An arginine at the head of a positively charged Arg-Arg-Lys loop is the landmark of this site on photoactive yellow protein from Myxococcales. The binder is a nanobody, and both chains are numbered sequentially, without an antibody numbering scheme. All structures and binding outcomes here are computed estimates, and none has been measured.

Target sequence: MRHGILEAESLTEDRLGQLSPEEFDALPFGAIKLDAEGRVLIYNAAESAFSRRKPVSVLGRRFFEEVAPCTNVASFRGRFDTLVERGHGTESFDFQFRFRWGTRNVRIRLMVLGDGSRWVFVTAVLTALIPLGEG

Starting nanobody: QLQLQESGPGLVKPSETLSLTCTVSGGSVSDRDYFWGWIRQPPGKGLEWIGHIYGSRYTNYEPSLENRVTISVDTSKNQFSLKLSSVTAADTAVYYCARELDDIEIDHRGQGTLVTVSS

The predicted pose of the binder on its target:
């Protein structure tokens, strides 16, 4: 039983702050931490495997402008900026990433914490790998 | 210097499982800076990406092959392997193992090994 395994929706600020580096990399979903300028501070193993990009290629780079330019739109960055302006909050929504090797449907959870930390959690929607019609 | 060497049977009967191993020297299959992949080139066709493994456990496979492919790592031998089940003549190809950068871009590959599917 995967009891206690976290869906991104169930991850709390307190639990997030308690994760060791190994536990963070063992999460079954992508986790990205951004600094105040939108630069990538953390990029866990699940996200690397999902995006087919290594941490050394993305750490320190601007997420919306460089790493994932498809997210630099109102439906993603606009929501993120709203949370940052409020200084705290979470929001979840469906999104489609576009990579050079293909596109993927995901569930996104944005989290802006009172300490100023900014998180993007990415869950691959396995059933939305359009069964049957795309292979 | 990094070297990748494919090994395995060059002839496989239809309906059986194609099994290849890539031995890595001058690098580590556990290196979190790289993806470890398999590609193939059927006669007269271009290269086809099969799949890869990252962090010794995360796999991505070409969707059309996903139901038949398993890629795994043996860290003690510094090897990674391909199993392709239920083969047909269409699976006849030169198979290459490869080290990948971002976005399945290959920076090193082996010399390749021909696998023929034939009765």
């Amino acid at each position: 039983m995967r009891h206690g395994i976290l869906e991104a929706e169930s991850l709390t600020e307190d639990r997030l702050g308690q994760l060791s580096p190994e536990e963070f990399d063992a999460l079954p979903f992508g986790a990205i931490k951004l600094d105040a300028e939108g630069r990538v501070l953390i990029y866990n193993a699940a996200e690397s495997a999902f995006s087919r990009r290594k941490p050394v290629s993305v750490l320190g780079r601007r997420f919306f402008e460089e790493v994932a330019p498809c997210t630099n739109v109102a439906s993603f960055r606009g929501r993120f900026d709203t949370l940052v302006e409020r200084g705290h909050g979470t929001e979840s929504f469906d999104f489609q990433f576009r990579f050079r090797w293909g596109t993927r449907n995901v569930r996104i959870r944005l989290m802006v914490l009172g300490d100023g930390s900014r998180w993007v959690f990415v869950t691959a929607v396995l059933t939305a790998l359009i069964p049957l019609g795309e292979g | 210097q990094l070297q990748l060497q494919e090994s395995g049977p060059g002839l496989v009967k239809p309906s059986e499982t194609l099994s290849l191993t890539c031995t890595v020297s001058g690098g580590s299959v556990s290196d979190r800076d790289y993806f470890w992949g398999w590609i193939r080139q059927p006669p007269g066709k271009g290269l086809e990406w099969i799949g890869h493994i990252y962090g010794s456990r995360y796999t991505n496979y070409e969707p059309s092959l996903e139901n038949r492919v398993t890629i795994s790592v043996d860290t003690s031998k510094n090897q990674f392997s391909l199993k392709l089940s239920s083969v047909t003549a269409a699976d006849t190809a030169v198979y290459y193992c490869a080290r990948e950068l971002d976005d399945i871009e290959i920076d090193h590959r082996g010399q390749g090994t021909l696998v023929t599917v034939s009765s």

That arginine is target Arg52, followed by Arg53 and Lys54. In the starting model, the binder's CDR3 meets this loop with Asp102 and Asp103, while CDR2 lays Tyr54 and Tyr58 against a target helix bearing Ala45, Ala46, Ser48 and Ala49. Each mutant carries one replacement and is compared with the parent, meaning the best design so far.

Binder Ile104, in CDR3, only grazes target Arg52 and Trp101. True or false: I104S is predicted to cost the binder some of its binding?

Result: False; it gains predicted binding, and this mutant becomes the parent. Ser104 forms a hydrogen bond with target Arg52. A small hydroxyl group probably suits this charged neighbour better than a branched hydrocarbon does.

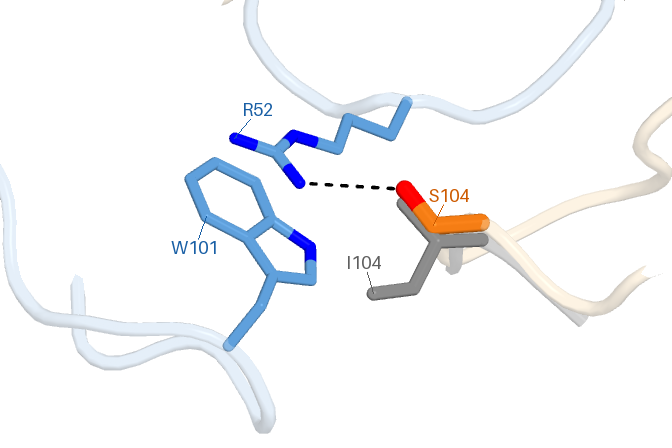
The I104S replacement, with the old side chain in gray, the new one in orange, and target Arg52 and Trp101 in blue. Throughout, dashed lines are the polar contacts of just the one model drawn; the text counts only contacts that most of the models share.

Binder Arg57, in CDR2, makes slight contact with target Ala26. Would you say R57I raises predicted binding?

Result: It doesn't; computed binding is about flat, and the parent stays. Ile57 has no lasting contact with the target, which suggests that the arginine's light touch contributes little in this parent.

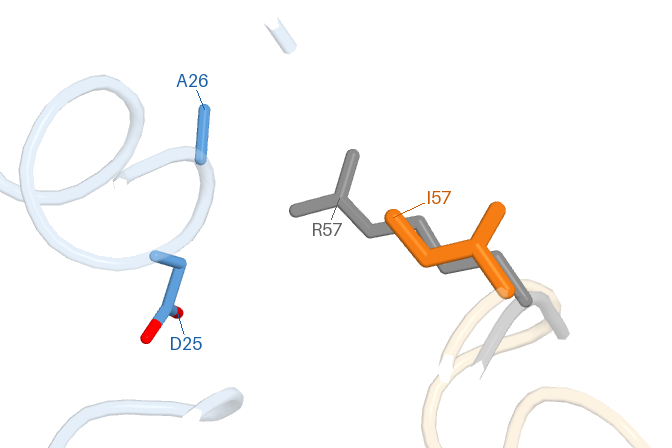
The R57I replacement, shown with target Asp25 and Ala26.

Binder Asp103, in CDR3, makes a backbone-to-backbone hydrogen bond with target Arg52 and a salt bridge with Arg53. Does D103P help or hurt?

Result: It hurts predicted binding badly and is dropped. The mutant has no reliable modelled pose, so its contacts are unknown. Proline lacks both a backbone NH and a negative charge, and it restricts the loop's shape, so it could undo both interactions at once.

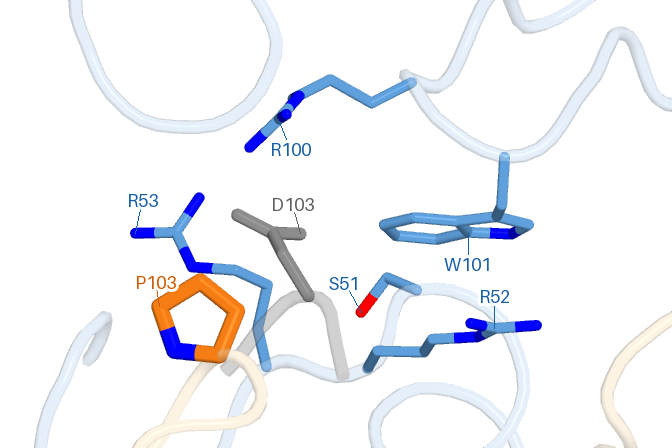
The D103P replacement, shown with target Arg52, Arg53, Arg100 and Trp101.

Binder Tyr54, in CDR2, rests against target Ala45, Ser48 and Ala49. True or false: Y54L would weaken modelled binding?

Result: True, some predicted binding is lost, and tyrosine stays. Leu54 still meets target Ser48 and Ala49 but no longer Ala45, while binder Arg32 gains packing against target Asp25. A broad ring probably covers these small helix residues better than leucine can.

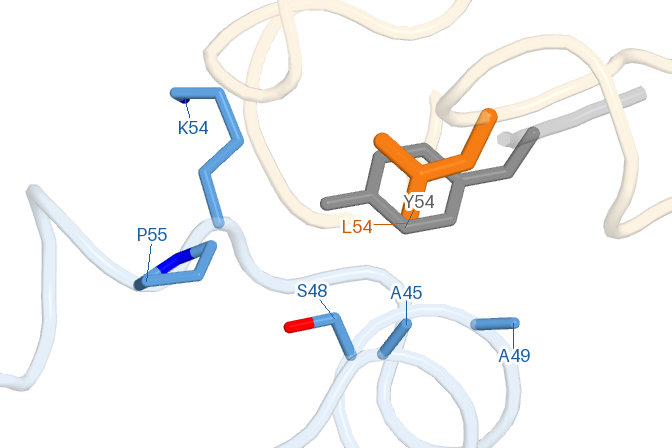
The Y54L replacement, shown with target Ala45, Ser48, Ala49 and Pro55.

Binder Asp102, in CDR3, lies against target Arg53, forms a salt bridge with Lys54, and hydrogen-bonds to Ser57 and the Lys54 backbone. Does D102Y raise predicted binding?

Result: It doesn't; it lowers it sharply, and the parent is kept. The mutant cannot be placed on the target with confidence. A bulky, neutral ring is presumably unable to reproduce the polar network around a compact carboxylate.

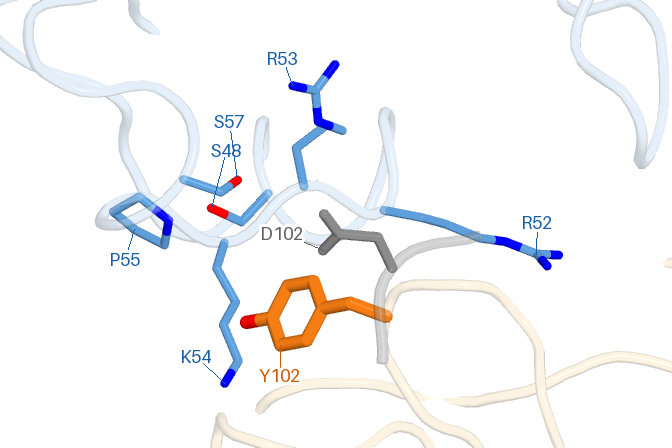
The D102Y replacement, shown with target Arg52, Arg53, Lys54 and Ser57.

Binder Gly55, in CDR2, has no consistent contact with the target. Does G55A help or hurt?

Result: It helps predicted binding, and Ala55 joins Ser104 in the parent. The alanine just brushes target Ala45, which hardly explains the gain. Since alanine is less flexible than glycine, it may also steady the loop beside binder Tyr54.

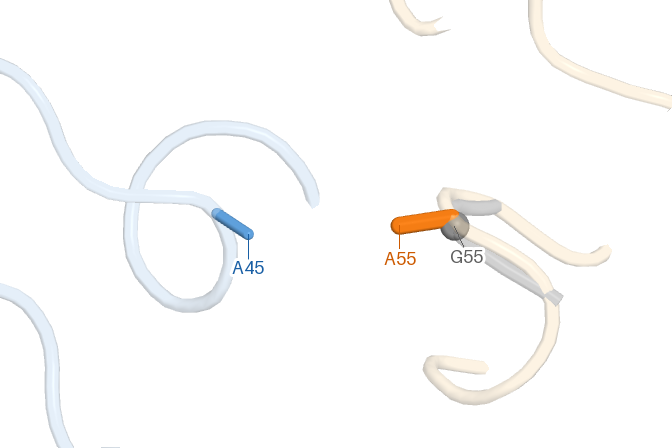
The G55A replacement, shown with target Ala45.

Binder Asn60, in CDR2, hydrogen-bonds to the backbone of target Ala49. True or false: N60D is expected to cost some binding?

Result: False; predicted binding is retained, but with no gain the parent keeps Asn60. Asp60 trades the hydrogen bond for a salt bridge with target Arg52. Elsewhere, binder Asp33 settles against target Lys54, while binder Phe35 loses its packing with target Arg53. These exchanges appear to cancel, so a new salt bridge need not be an improvement.

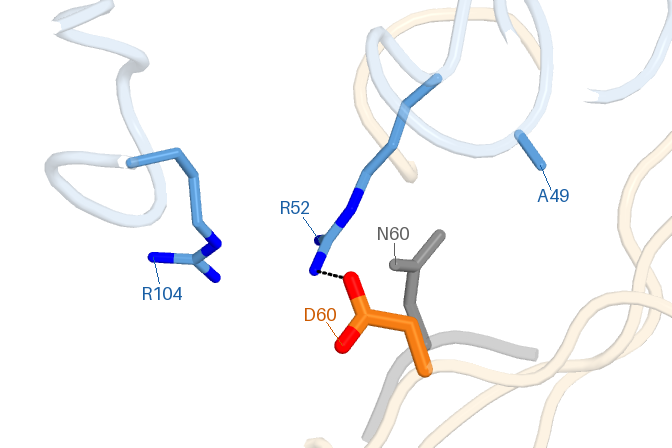
The N60D replacement, shown with target Ala49, Arg52 and Arg104.

In the current parent, binder Tyr54 still covers target Ala45, Ser48 and Ala49. Would you expect Y54H to raise binding?

Result: It doesn't; predicted binding falls steeply, and the replacement is discarded. No trustworthy pose emerges. Histidine is aromatic, but smaller and more polar than tyrosine. Taken with the leucine mutant, this suggests that the helix favors a large packing surface here.

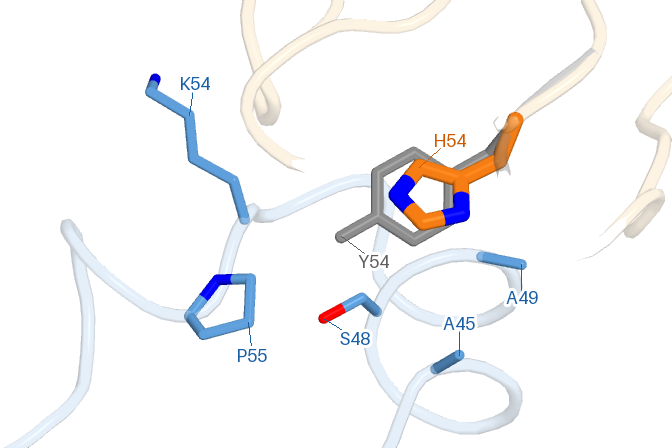
The Y54H mutant laid onto the parent's pose, shown with target Ala45, Ser48, Ala49 and Pro55.

Binder Asp33, in CDR1, lightly contacts target Lys54 and Val56. Does D33R help or hurt?

Result: It hurts, with a large drop in computed binding, so Asp33 remains. Arg33 makes only a glancing contact with target Lys54, and the contacts alone do not account for the loss. A likely cause is the reversal of charge beside the target's positive loop, since repulsion does not require close packing.

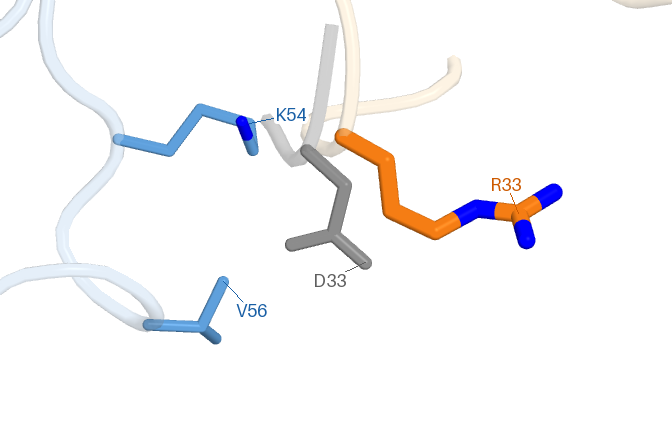
The D33R replacement, shown with target Lys54 and Val56.

Binder Ser104 holds a hydrogen bond to target Arg52. True or false: S104W would reduce predicted binding?

Result: True, and by a wide margin, so serine is kept. The model yields no dependable arrangement of the complex. Tryptophan removes the hydroxyl and may crowd the space beside target Arg52, which fits serine also outperforming the larger isoleucine.

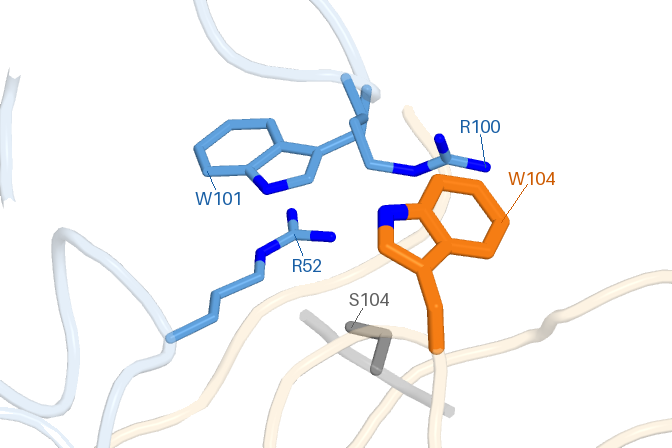
The S104W replacement, shown with target Arg52, Arg100 and Trp101.

Binder Tyr34, in CDR1, is just within reach of target Lys54. Does Y34F raise modelled binding?

Result: It doesn't; the prediction is about level, and the parent is unchanged. Phe34 keeps the same faint contact. Binder Arg57 gains packing with target Ala26, while binder Phe35 loses it with target Arg53. The tyrosine hydroxyl seems to matter little here.

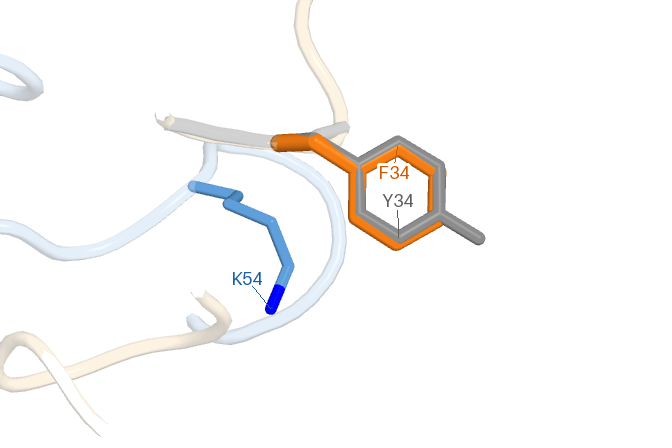
The Y34F replacement, shown with target Lys54.

With Ala55 now in the parent, binder Asp102 still engages target Arg53, Lys54 and Ser57. Does D102Y help or hurt in this background?

Result: It hurts predicted binding severely again and is not carried forward. The pose is once more uncertain. The improvement in CDR2 apparently cannot make up for losing the aspartate's network in CDR3.

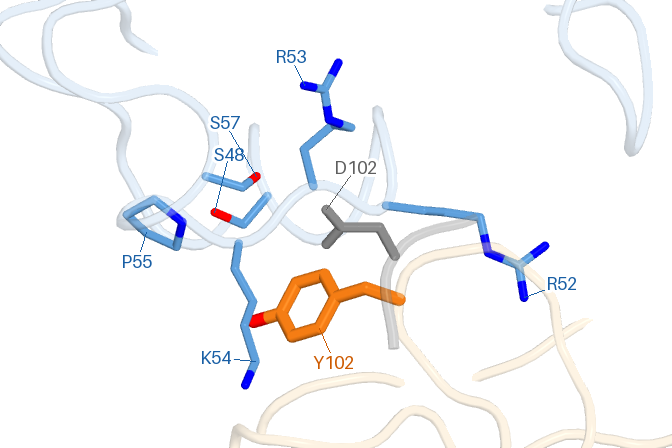
The D102Y replacement, shown with target Arg53, Lys54, Pro55 and Ser57.

Binder Tyr58, in CDR2, hydrogen-bonds to the backbone of target Asp25 and lies across Ala45, Ala46 and Ala49. True or false: Y58N would cost the binder some predicted binding?

Result: False; it brings a large predicted gain, and Asn58 joins Ala55 and Ser104 in the parent. The asparagine keeps only the contacts with target Ala45 and Ala46, but other residues gain. Binder Phe35 now meets target Lys54, binder His52 hydrogen-bonds to the target Ala49 backbone, and binder Tyr54 reaches target Pro55. The smaller side chain may let the whole binding face seat better, so a residue's own contacts can be a poor guide to its worth.

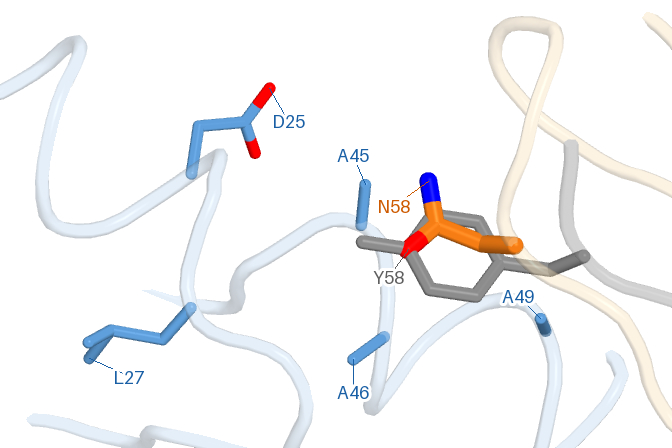
The Y58N replacement, shown with target Asp25, Ala45, Ala46 and Ala49.

Binder Arg57 rests against target Ala26 in this parent. Would you say R57G raises predicted binding?

Result: It doesn't; it lowers it greatly, and arginine stays. Gly57 makes no stable target contact. Although binder Asn58 picks up target Ala49, the contacts just gained by binder Phe35, His52 and Tyr54 all disappear. Isoleucine is tolerated here in an earlier parent, so glycine's flexibility may be unsettling CDR2, or the arginine may matter more in the new arrangement.

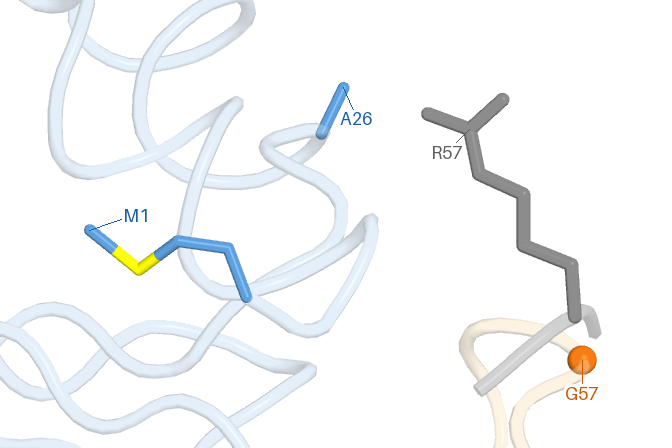
The R57G replacement, shown with target Met1 and Ala26.

Binder Asp102 retains its packing with target Arg53, its salt bridge with Lys54, and its hydrogen bonds to Ser57 and the Lys54 backbone. Does D102Q help or hurt?

Result: It hurts modelled binding heavily, and the parent stands. Gln102 preserves only the bond to target Ser57. Binder Asp33 gains a backbone hydrogen bond to target Lys54, while binder Glu66 loses its bond to the backbone of target Thr127. Glutamine and tyrosine are both neutral and larger than aspartate, so charge, short reach or both probably matter.

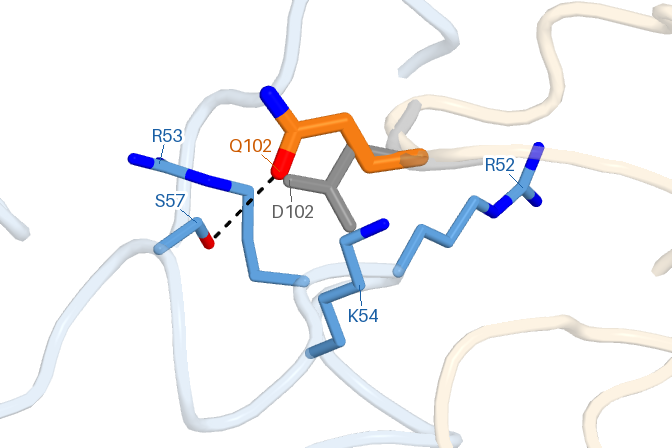
The D102Q replacement, shown with target Arg52, Arg53, Lys54 and Ser57.

The best design overall combines G55A, Y58N and I104S. It is predicted to bind far better than the starting nanobody, and its interface is modelled with confidence.

Final nanobody: QLQLQESGPGLVKPSETLSLTCTVSGGSVSDRDYFWGWIRQPPGKGLEWIGHIYASRNTNYEPSLENRVTISVDTSKNQFSLKLSSVTAADTAVYYCARELDDSEIDHRGQGTLVTVSS

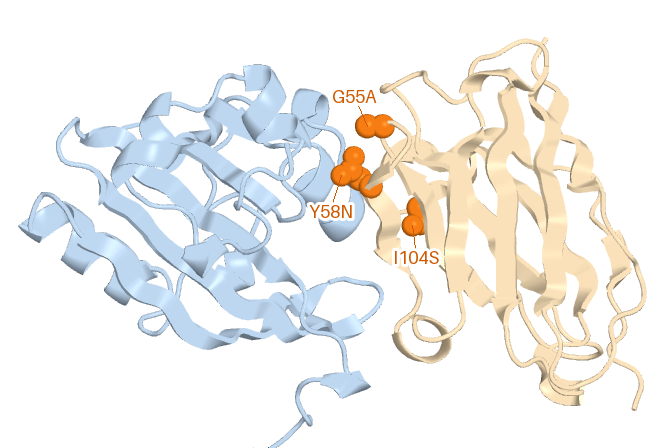
The whole final complex, with the target in pale blue, the binder in pale orange, and the side chains of binder Ala55, Asn58 and Ser104 as orange spheres.

The predictions favor a binder that meets the target's Arg52, Arg53 and Lys54 with short acidic and polar side chains. In CDR3, that means Asp102 and Asp103 for salt bridges and hydrogen bonds, and a small hydroxyl at 104. Against the target's alanine-rich helix, they favor a broad tyrosine ring at binder position 54, alanine over glycine at 55, and the compact asparagine over tyrosine at 58. Binder Phe35, His52 and Asn60 fill out this central surface, while binder Arg32 and Arg57 meet target Asp25 and Ala26, respectively.

The changes to avoid in the binder, by the same predictions, are a positive charge at 33, smaller substitutes for Tyr54, glycine at 57, larger neutral residues at 102, proline at 103 and bulk at 104.